Side-chain swaps in a nanobody against a Pedobacter protein

The target is an HTH luxR-type domain-containing protein from Pedobacter, possibly a single domain of it: MNEPGFQLSYFTRLKLSASEEWRWYSSSLKILARDAQNNVSHVLIYSFPMQLDANVKRKLERLQADQLFMLRHADRFDTLTSREREILQHQASGKTAQESADALFISEQTVKTHRKNIRAKLDSPSLPVLFQFARAFDLV

The starting nanobody, numbered sequentially rather than by an antibody scheme: EVQLVESGGGLVQAGESLRLSCAASGSLLIALDVGWYRQPPGKQREGVAAIAFFAPAEYAESVKGRFAISKANAKNTVYLQMNSLRPEDTAVYYCKVIDLNGNYWGQGTQVTVSS

Structure prediction before any mutation:
């Protein structure tokens, strides 16, 4: 292996045969090598079966959904500034615009302007989707 | 450099079907996620269907049971089968590939569904 590179850890479901139940696996993808143009050329995938009760399976489904959301929306999320992430965290935690303003030592109108900019950058999400951004990117 | 080209759009009547194709160029495409997105007239782009390499296909509620995403890895091609089309499915359809080497969007293909 040339160097430790990008590593993605994830949970997946696989059937080993048509007659078997789906099983959860803990998996990792590691980059082993890049070509001369710095493009990924070789990867290694490790997968290990997991034995889970029903409660833990439901939690893994939530985690997988958050991983998928993060994967699919990282490009938009990355356009947020540090201040915008703080304000999104406050909103997802239930703070009013005034409470967020007080915590950040800025005006309520400035918070409302930031909230408008956040929604524009995240493609005008519904409130549940806005909160999913906060959850999937670990702001809350 | 990877380029994505959508095809298969057109004008159809409500209740008909279309199959969209998205062909990827590039010798080292390692796709983590492939998906279809659409932008209806005057609206923001929205997700339609996607499939990550580690998860089953997912669909927007408005298209579940009518649309099916699939991929042919040997052809570097992603498909969207669209059945029972409705006028509200009218949009420019884009494919998106999230690869280890980058995120790529196609240029889009128009789908117009008349009533």
């Amino acid at each position: 292996m040339n160097e430790p590179g990008f590593q993605l850890s994830y949970f997946t479901r696989l059937k080993l045969s048509a007659s078997e139940e789906w099983r959860w696996y803990s998996s990792s993808l590691k980059i082993l090598a890049r070509d001369a143009q710095n493009n990924v050329s070789h990867v290694l995938i490790y997968s290990f079966p997991m034995q889970l009760d029903a409660n833990v399976k439901r939690k893994l489904e939530r985690l997988q959904a958050d991983q998928l959301f993060m994967l699919r929306h990282a490009d938009r999320f990355d356009t947020l500034t540090s201040r915008e992430r703080e304000i999104l965290q406050h909103q997802a935690s239930g703070k009013t615009a005034q409470e967020s303003a007080d915590a950040l030592f800025i005006s309520e109108q400035t918070v409302k302007t930031h909230r408008k900019n956040i929604r524009a950058k995240l493609d005008s999400p519904s409130l549940p989707v806005l909160f999913q951004f906060a959850r999937a990117f670990d702001l809350v | 450099e990877v380029q994505l080209v959508e095809s298969g759009g057109g004008l159809v009547q409500a209740g008909e079907s279309l199959r969209l194709s998205c062909a990827a160029s590039g010798s080292l495409l390692i796709a983590l996620d492939v998906g279809w997105y659409r932008q209806p007239p005057g609206k923001q782009r929205e997700g339609v269907a996607a499939i990550a390499f580690f998860a089953p296909a997912e669909y927007a509620e408005s298209v579940k049971g009518r649309f099916a995403i699939s991929k042919a890895n040997a052809k570097n091609t992603v498909y969207l089968q669209m059945n029972s089309l409705r006028p509200e499915d009218t949009a420019v359809y884009y494919c998106k590939v999230i690869d280890l080497n980058g995120n790529y969007w196609g240029q889009g293909t128009q789908v117009t569904v008349s009533s």

All structures and outcomes here are computed predictions, and none has been checked by experiment.

Q: What does p.Ala52Asp + p.Phe53Leu + p.Ala55Gly do in the binder's CDR2? Ala52 grazes target Leu68 and Arg72, Phe53 rests against target Leu8 and Tyr10, and Ala55 meets target Leu68.

A: The design ranks worse than the start and is dropped. Asp52 gains a salt bridge to target Arg72, but Leu53 loses target Leu8 and Gly55 leaves target Leu68. The lost nonpolar contact may outweigh the new charge pair.

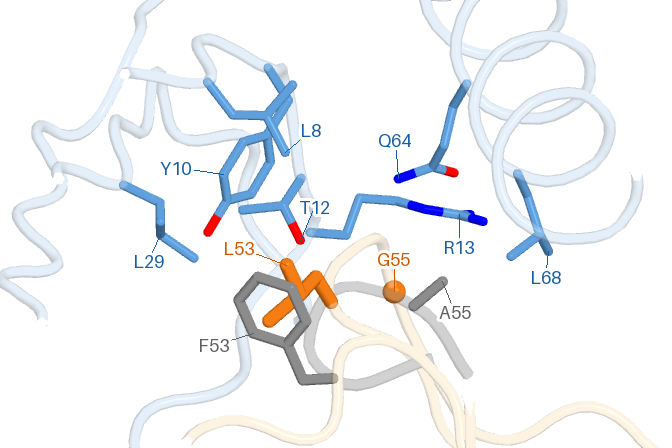
Swaps p.Phe53Leu + p.Ala55Gly (old side chains gray, new orange) with target Leu8, Tyr10 and Leu68 (blue). Dashes in these pictures mark polar contacts in a single prediction; a bond that most other predictions lack is treated as absent in the text.

Q: How does p.Leu29Gln + p.Glu58Asp + p.Asn103Arg fare? Binder Leu29 has no steady partner, Glu58 pairs with target Arg72, and Asn103 in CDR3 brushes target Asp75.

A: Predicted affinity increases, making this the best design so far. Arg103 lies against target Asp75 and hydrogen-bonds to the backbone of target Leu71, Asp58 keeps the salt bridge, and Gln29 skims target Val40. Arginine's longer reach plausibly helps, though no swap is tested alone.

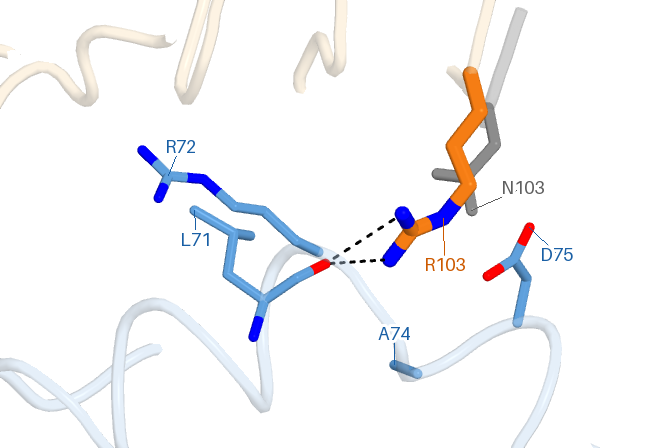
Swap p.Asn103Arg with target Leu71 and Asp75.

Q: What follows from p.Ile30Met + p.Ala52Glu + p.Leu100Asn? Ile30 in CDR1 contacts target Val43, Ala52 grazes target Leu68 and Arg72, and Leu100 in CDR3 covers target Leu29 and Val40.

A: This design ranks far worse and is discarded. It cannot be placed reliably on the target, so its contacts are unknown. Polar asparagine may be a poor match for the hydrophobic patch that leucine covers.

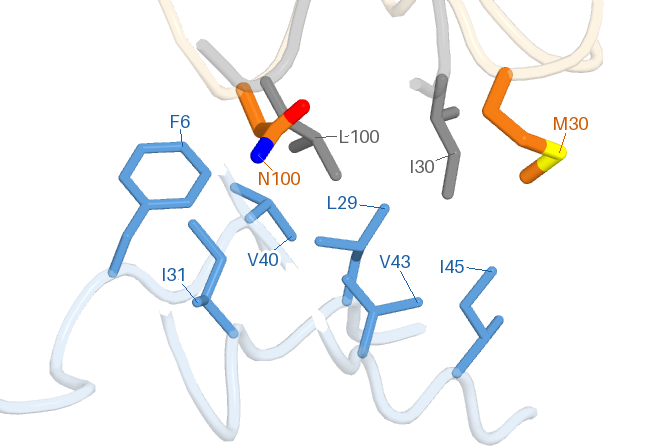
Swaps p.Ile30Met + p.Leu100Asn, overlaid on the earlier pose, with target Leu29, Val40 and Val43.

Q: What about p.Phe54Trp + p.Lys96Arg + p.Asn101Asp? Phe54 in CDR2 sits among target Tyr10, Gln64, Gln67 and Leu68. In CDR3, Lys96 hydrogen-bonds to the backbone of target Arg72, and Asn101 to target Asn39 and Val40.

A: The result is a better predicted binder, and all three swaps are kept. Trp54 gives up target Gln64 but adds Leu8 and Leu71. Arg96 keeps the backbone bond and also leans on target Arg72, while Asp101 trades its hydrogen bonds for a salt bridge to target Arg34. The larger ring may contribute by filling more of the space between the target's strand and helix.

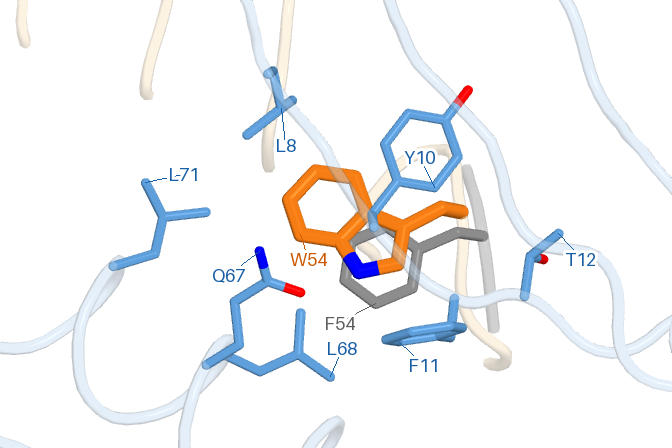
Swap p.Phe54Trp with target Leu8, Tyr10, Leu68 and Leu71.

Q: What happens with p.Gln29Leu + p.Asp33Glu + p.Arg96Lys? In CDR1, Gln29 now hydrogen-bonds to target Asn39 and Val40, and Asp33 forms a salt bridge with target Arg72, which binder Arg96 also contacts.

A: The set is computed to be strongly unfavorable and is not kept. No trustworthy pose emerges. Since the starting binder accommodates Leu29 and Lys96, suspicion falls on Glu33, whose extra length may misplace the charge.

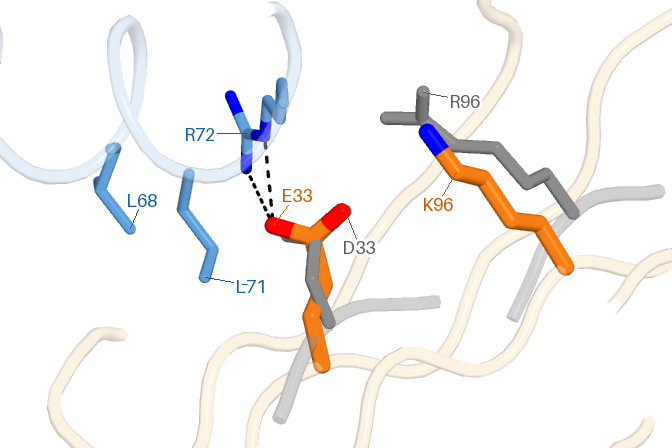
Swaps p.Asp33Glu + p.Arg96Lys with target Leu71 and Arg72.

Q: How does p.Ser27Trp + p.Arg96Met + p.Leu100Val compare? Ser27 in CDR1 lightly touches target Asn39, Arg96 bonds to the backbone of target Arg72, and Leu100 now contacts target Phe6 and Ile31.

A: Predicted affinity decreases sharply, so the best design so far stands. Trp27 rests on target Asn39 and Val100 retains both partners, but Met96 has no steady contact, and binder Trp54 loses target Leu8 and Leu71. Methionine's side chain cannot donate arginine's hydrogen bond, which may be part of the cost.

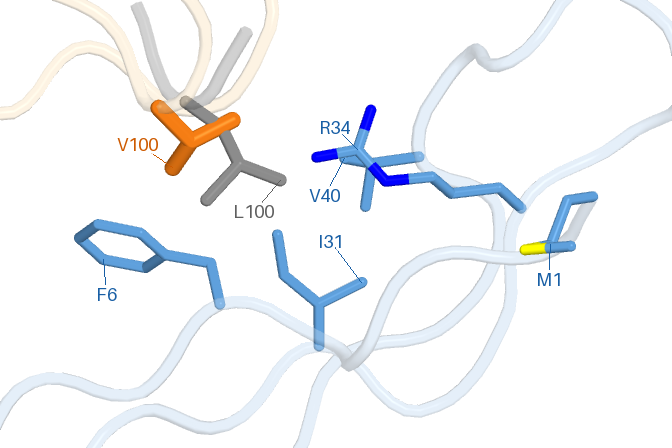
Swap p.Leu100Val with target Phe6 and Ile31.

Q: What is the effect of p.Gln29His + p.Phe53Leu + p.Arg103Met? Gln29 bonds to target Asn39 and Val40, Phe53 spans target Leu8, Tyr10 and Leu29, and Arg103 bonds to the backbone of target Leu71.

A: The design is predicted to bind worse and is set aside. His29 has no lasting partner, Leu53 reaches only target Tyr10, and Met103 touches target Asp75 without the backbone bond. Both lost hydrogen bonds and reduced hydrophobic coverage could be responsible.

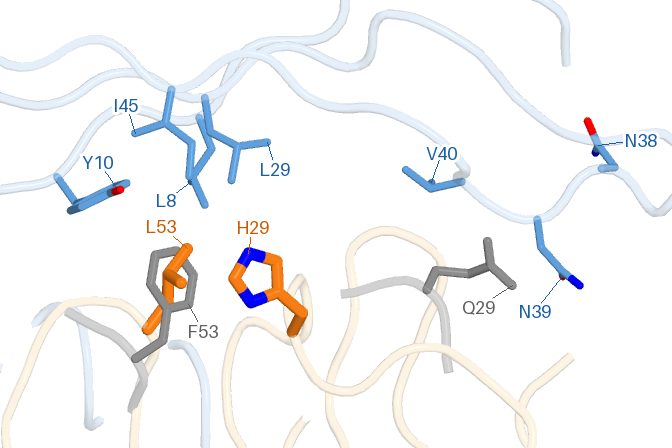
Swaps p.Gln29His + p.Phe53Leu with target Leu8, Tyr10, Asn39 and Val40.

Q: What comes of p.Ala50Trp + p.Trp54Leu in CDR2? Ala50 just reaches target Arg72, while Trp54 lies between target Leu8 and Tyr10 and the helix carrying Gln67, Leu68 and Leu71.

A: The pair ranks worse and is dropped. Trp50 presses against target Arg72, whose salt bridge to binder Asp58 disappears. Leu54 keeps a backbone bond to target Thr12 and meets target Leu14, but loses the ring's packing. Leucine is probably too small here, and Trp50 may crowd the charge pair.

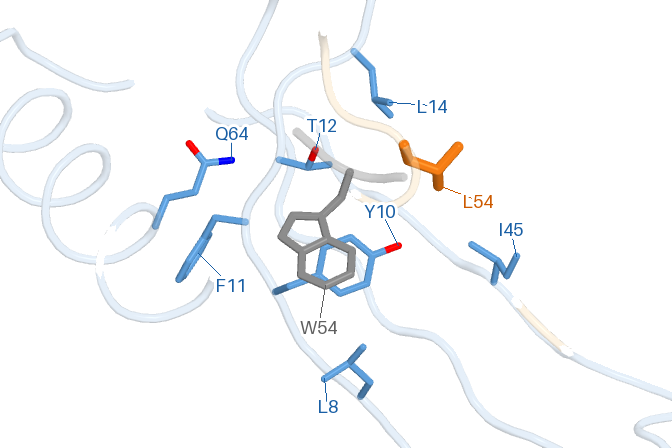
Swap p.Trp54Leu with target Tyr10, Thr12 and Leu14.

Q: How does p.Leu32Ile + p.Ala50Gly + p.Ala55Gly turn out? Leu32 in CDR1 contacts target Leu71, Ala50 grazes target Arg72, and Ala55 sits against target Leu68.

A: It gives a poorer predicted binder and is not carried forward. Ile32 adds target Leu8, but binder Trp54 loses that residue and target Gln67, and Gly55 leaves target Leu68. The glycines may loosen the loop that positions the tryptophan.

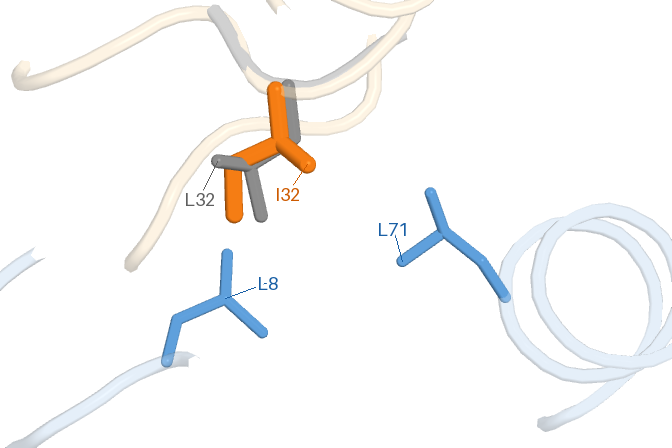
Swap p.Leu32Ile with target Leu8 and Leu71.

Q: What does p.Gln29Asn + p.Asp33Trp + p.Arg103Gly do? The old side chains all make polar links: Gln29 to target Asn39 and Val40, Asp33 to target Arg72, and Arg103 to the backbone of target Leu71.

A: The design is predicted to bind far worse and is discarded. Its placement is too uncertain to assign contacts. Bulky, neutral tryptophan cannot form the salt bridge and glycine has no side chain to offer, so either could contribute.

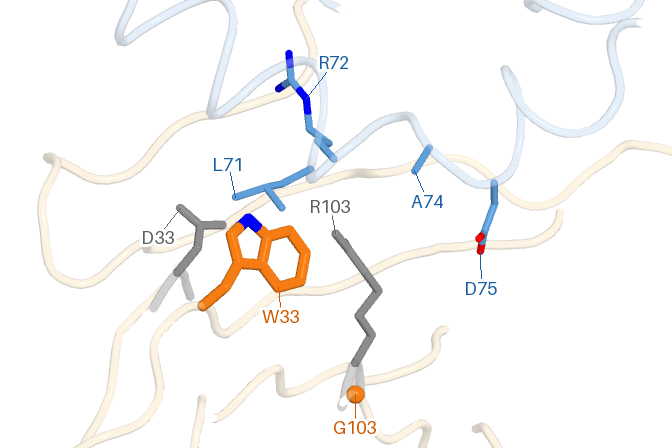
Swaps p.Asp33Trp + p.Arg103Gly with target Leu71, Arg72 and Asp75.

Q: What about p.Leu32Phe + p.Pro56Asp + p.Arg103Lys? Binder Leu32 and Arg103 both engage target Leu71, and Pro56 in CDR2 skims target Arg13.

A: These swaps rank far worse, and none is kept. The pose shifts, with Phe32 on target Leu8, Asp56 on target Trp22, and Lys103 in a salt bridge with target Asp75. Binder Trp54 loses target Leu8 and Tyr10, perhaps displaced by the new ring.

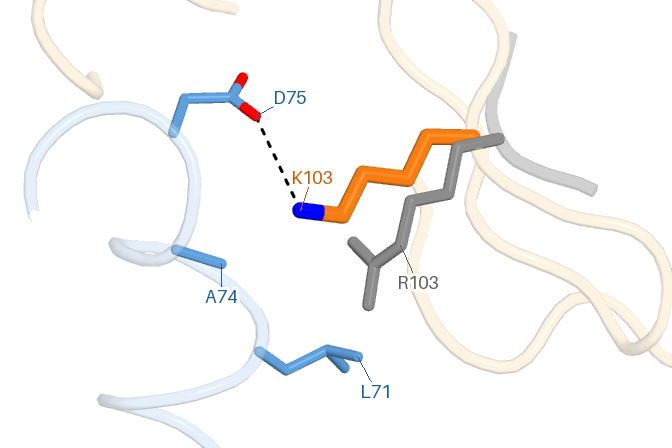
Swap p.Arg103Lys with target Leu71 and Asp75, the old binder overlaid on the new pose.

Q: What follows from p.Ile51Glu + p.Leu100Met? Ile51 in CDR2 has only marginal contact with target Arg72, and Leu100 rests on target Phe6 and Ile31.

A: The pair is computed to be favorable, giving a new best design so far. Both positions keep the same contacts. Elsewhere, binder Ile30 gains target Phe6, and Asp101 loses its salt bridge to target Arg34. These contacts do not clearly explain the gain, though flexible methionine or extra negative charge near target Arg72 might help.

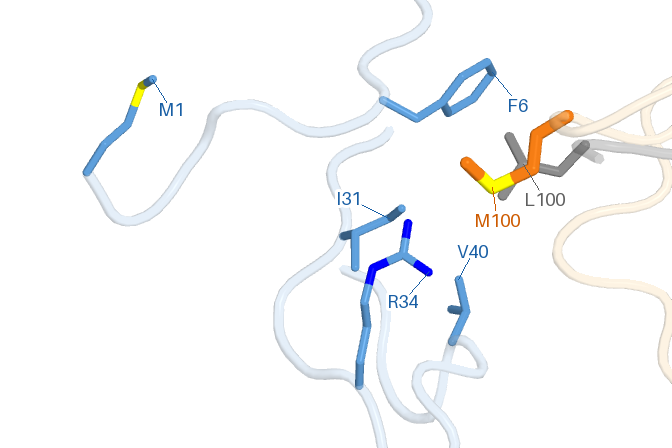
Swap p.Leu100Met with target Phe6 and Ile31.

Q: How does p.Trp54Tyr + p.Ala55Ser + p.Arg103Asn fare? Trp54 spans the target's strand and helix, Ala55 meets target Leu68, and Arg103 contacts target Leu71 and Asp75.

A: It is a much poorer predicted binder and is dropped. Tyr54 packs against only target Tyr10 and Leu68, Ser55 retains its partner, and Asn103 hydrogen-bonds to target Asp75. Binder Gln29 also loses its hydrogen bonds. The smaller side chains at 54 and 103 may share the blame.

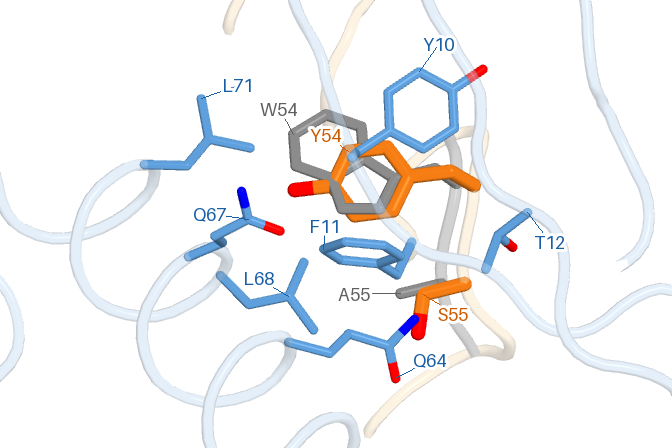
Swaps p.Trp54Tyr + p.Ala55Ser with target Tyr10, Leu68 and Leu71.

Q: What happens with p.Phe53Leu + p.Trp54Ile + p.Arg103Asn? Both binder rings cover target Leu8 and Tyr10, and both Trp54 and Arg103 reach target Leu71.

A: Predicted affinity decreases, and the swaps are left behind. Leu53 holds only target Tyr10, Ile54 misses target Leu8 and Leu71, and Asn103 again bonds to target Asp75. Smaller aliphatic side chains seem unable to cover the same hydrophobic surface.

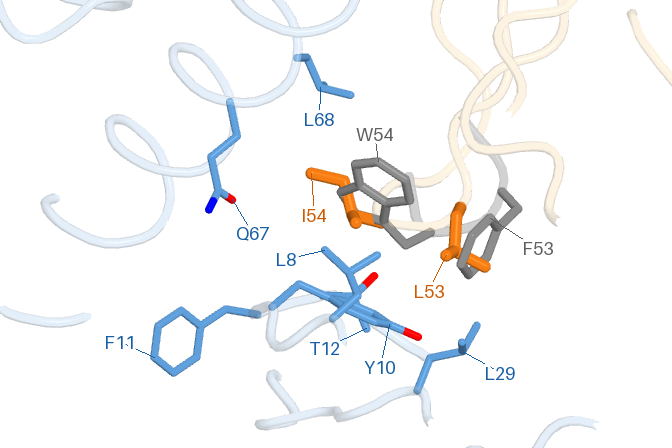
Swaps p.Phe53Leu + p.Trp54Ile with target Leu8, Tyr10 and Leu68.

Q: What comes of p.Leu32Ile + p.Asp58Tyr? Leu32 lies against target Leu71, and Asp58 in CDR2 pairs with target Arg72.

A: The design ranks worse and is not adopted. Ile32 moves to target Phe6, and Tyr58 only brushes target Arg72. Losing the salt bridge is a plausible cause, although Ile32 may also matter.

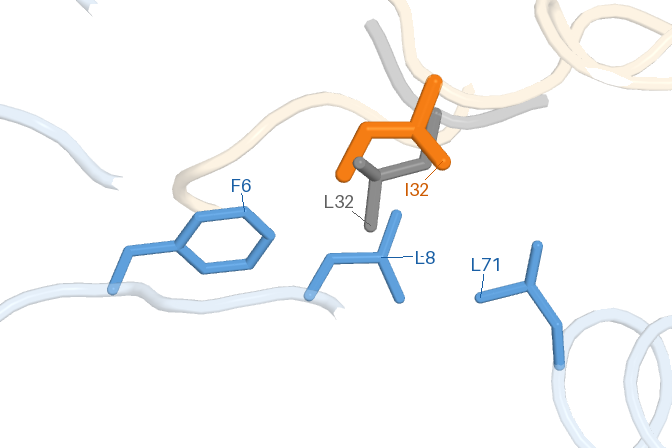
Swap p.Leu32Ile with target Phe6, Leu8 and Leu71.

The best design overall ranks far better than the start and has a confidently predicted interface. It carries p.Leu29Gln + p.Ile51Glu + p.Phe54Trp + p.Glu58Asp + p.Lys96Arg + p.Leu100Met + p.Asn101Asp + p.Asn103Arg.

Its sequence: EVQLVESGGGLVQAGESLRLSCAASGSLQIALDVGWYRQPPGKQREGVAAEAFWAPADYAESVKGRFAISKANAKNTVYLQMNSLRPEDTAVYYCRVIDMDGRYWGQGTQVTVSS

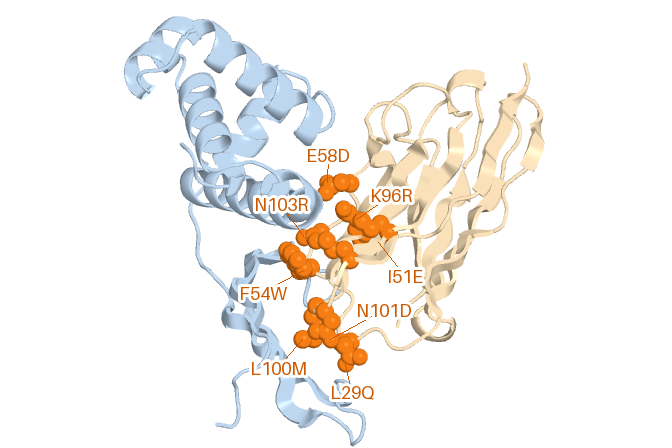
The final complex, with the target pale blue, the binder pale orange and the swapped side chains as orange spheres.

Because the swaps come in groups, preferences at single positions are inferences. The predictions favor large aromatic side chains in CDR2, with Phe53 and Trp54 covering target Leu8 and Tyr10 and the tryptophan extending to the helix. Nonpolar binder residues surround them: Ala55 on target Leu68, Leu32 and Ile98 on target Leu71, and Ile30 and Met100 on target Phe6 and Ile31.

Among polar groups, they favor short acids at binder positions 33 and 58 facing target Arg72, arginines at 96 and 103 that reach the target helix's backbone, and glutamine at 29 for target Asn39 and Val40. They disfavor designs that shrink the rings at 53 or 54, put glycine at 55, replace either aspartate, or place a polar residue at 100, and a new salt bridge elsewhere does not appear to make up for lost aromatic packing.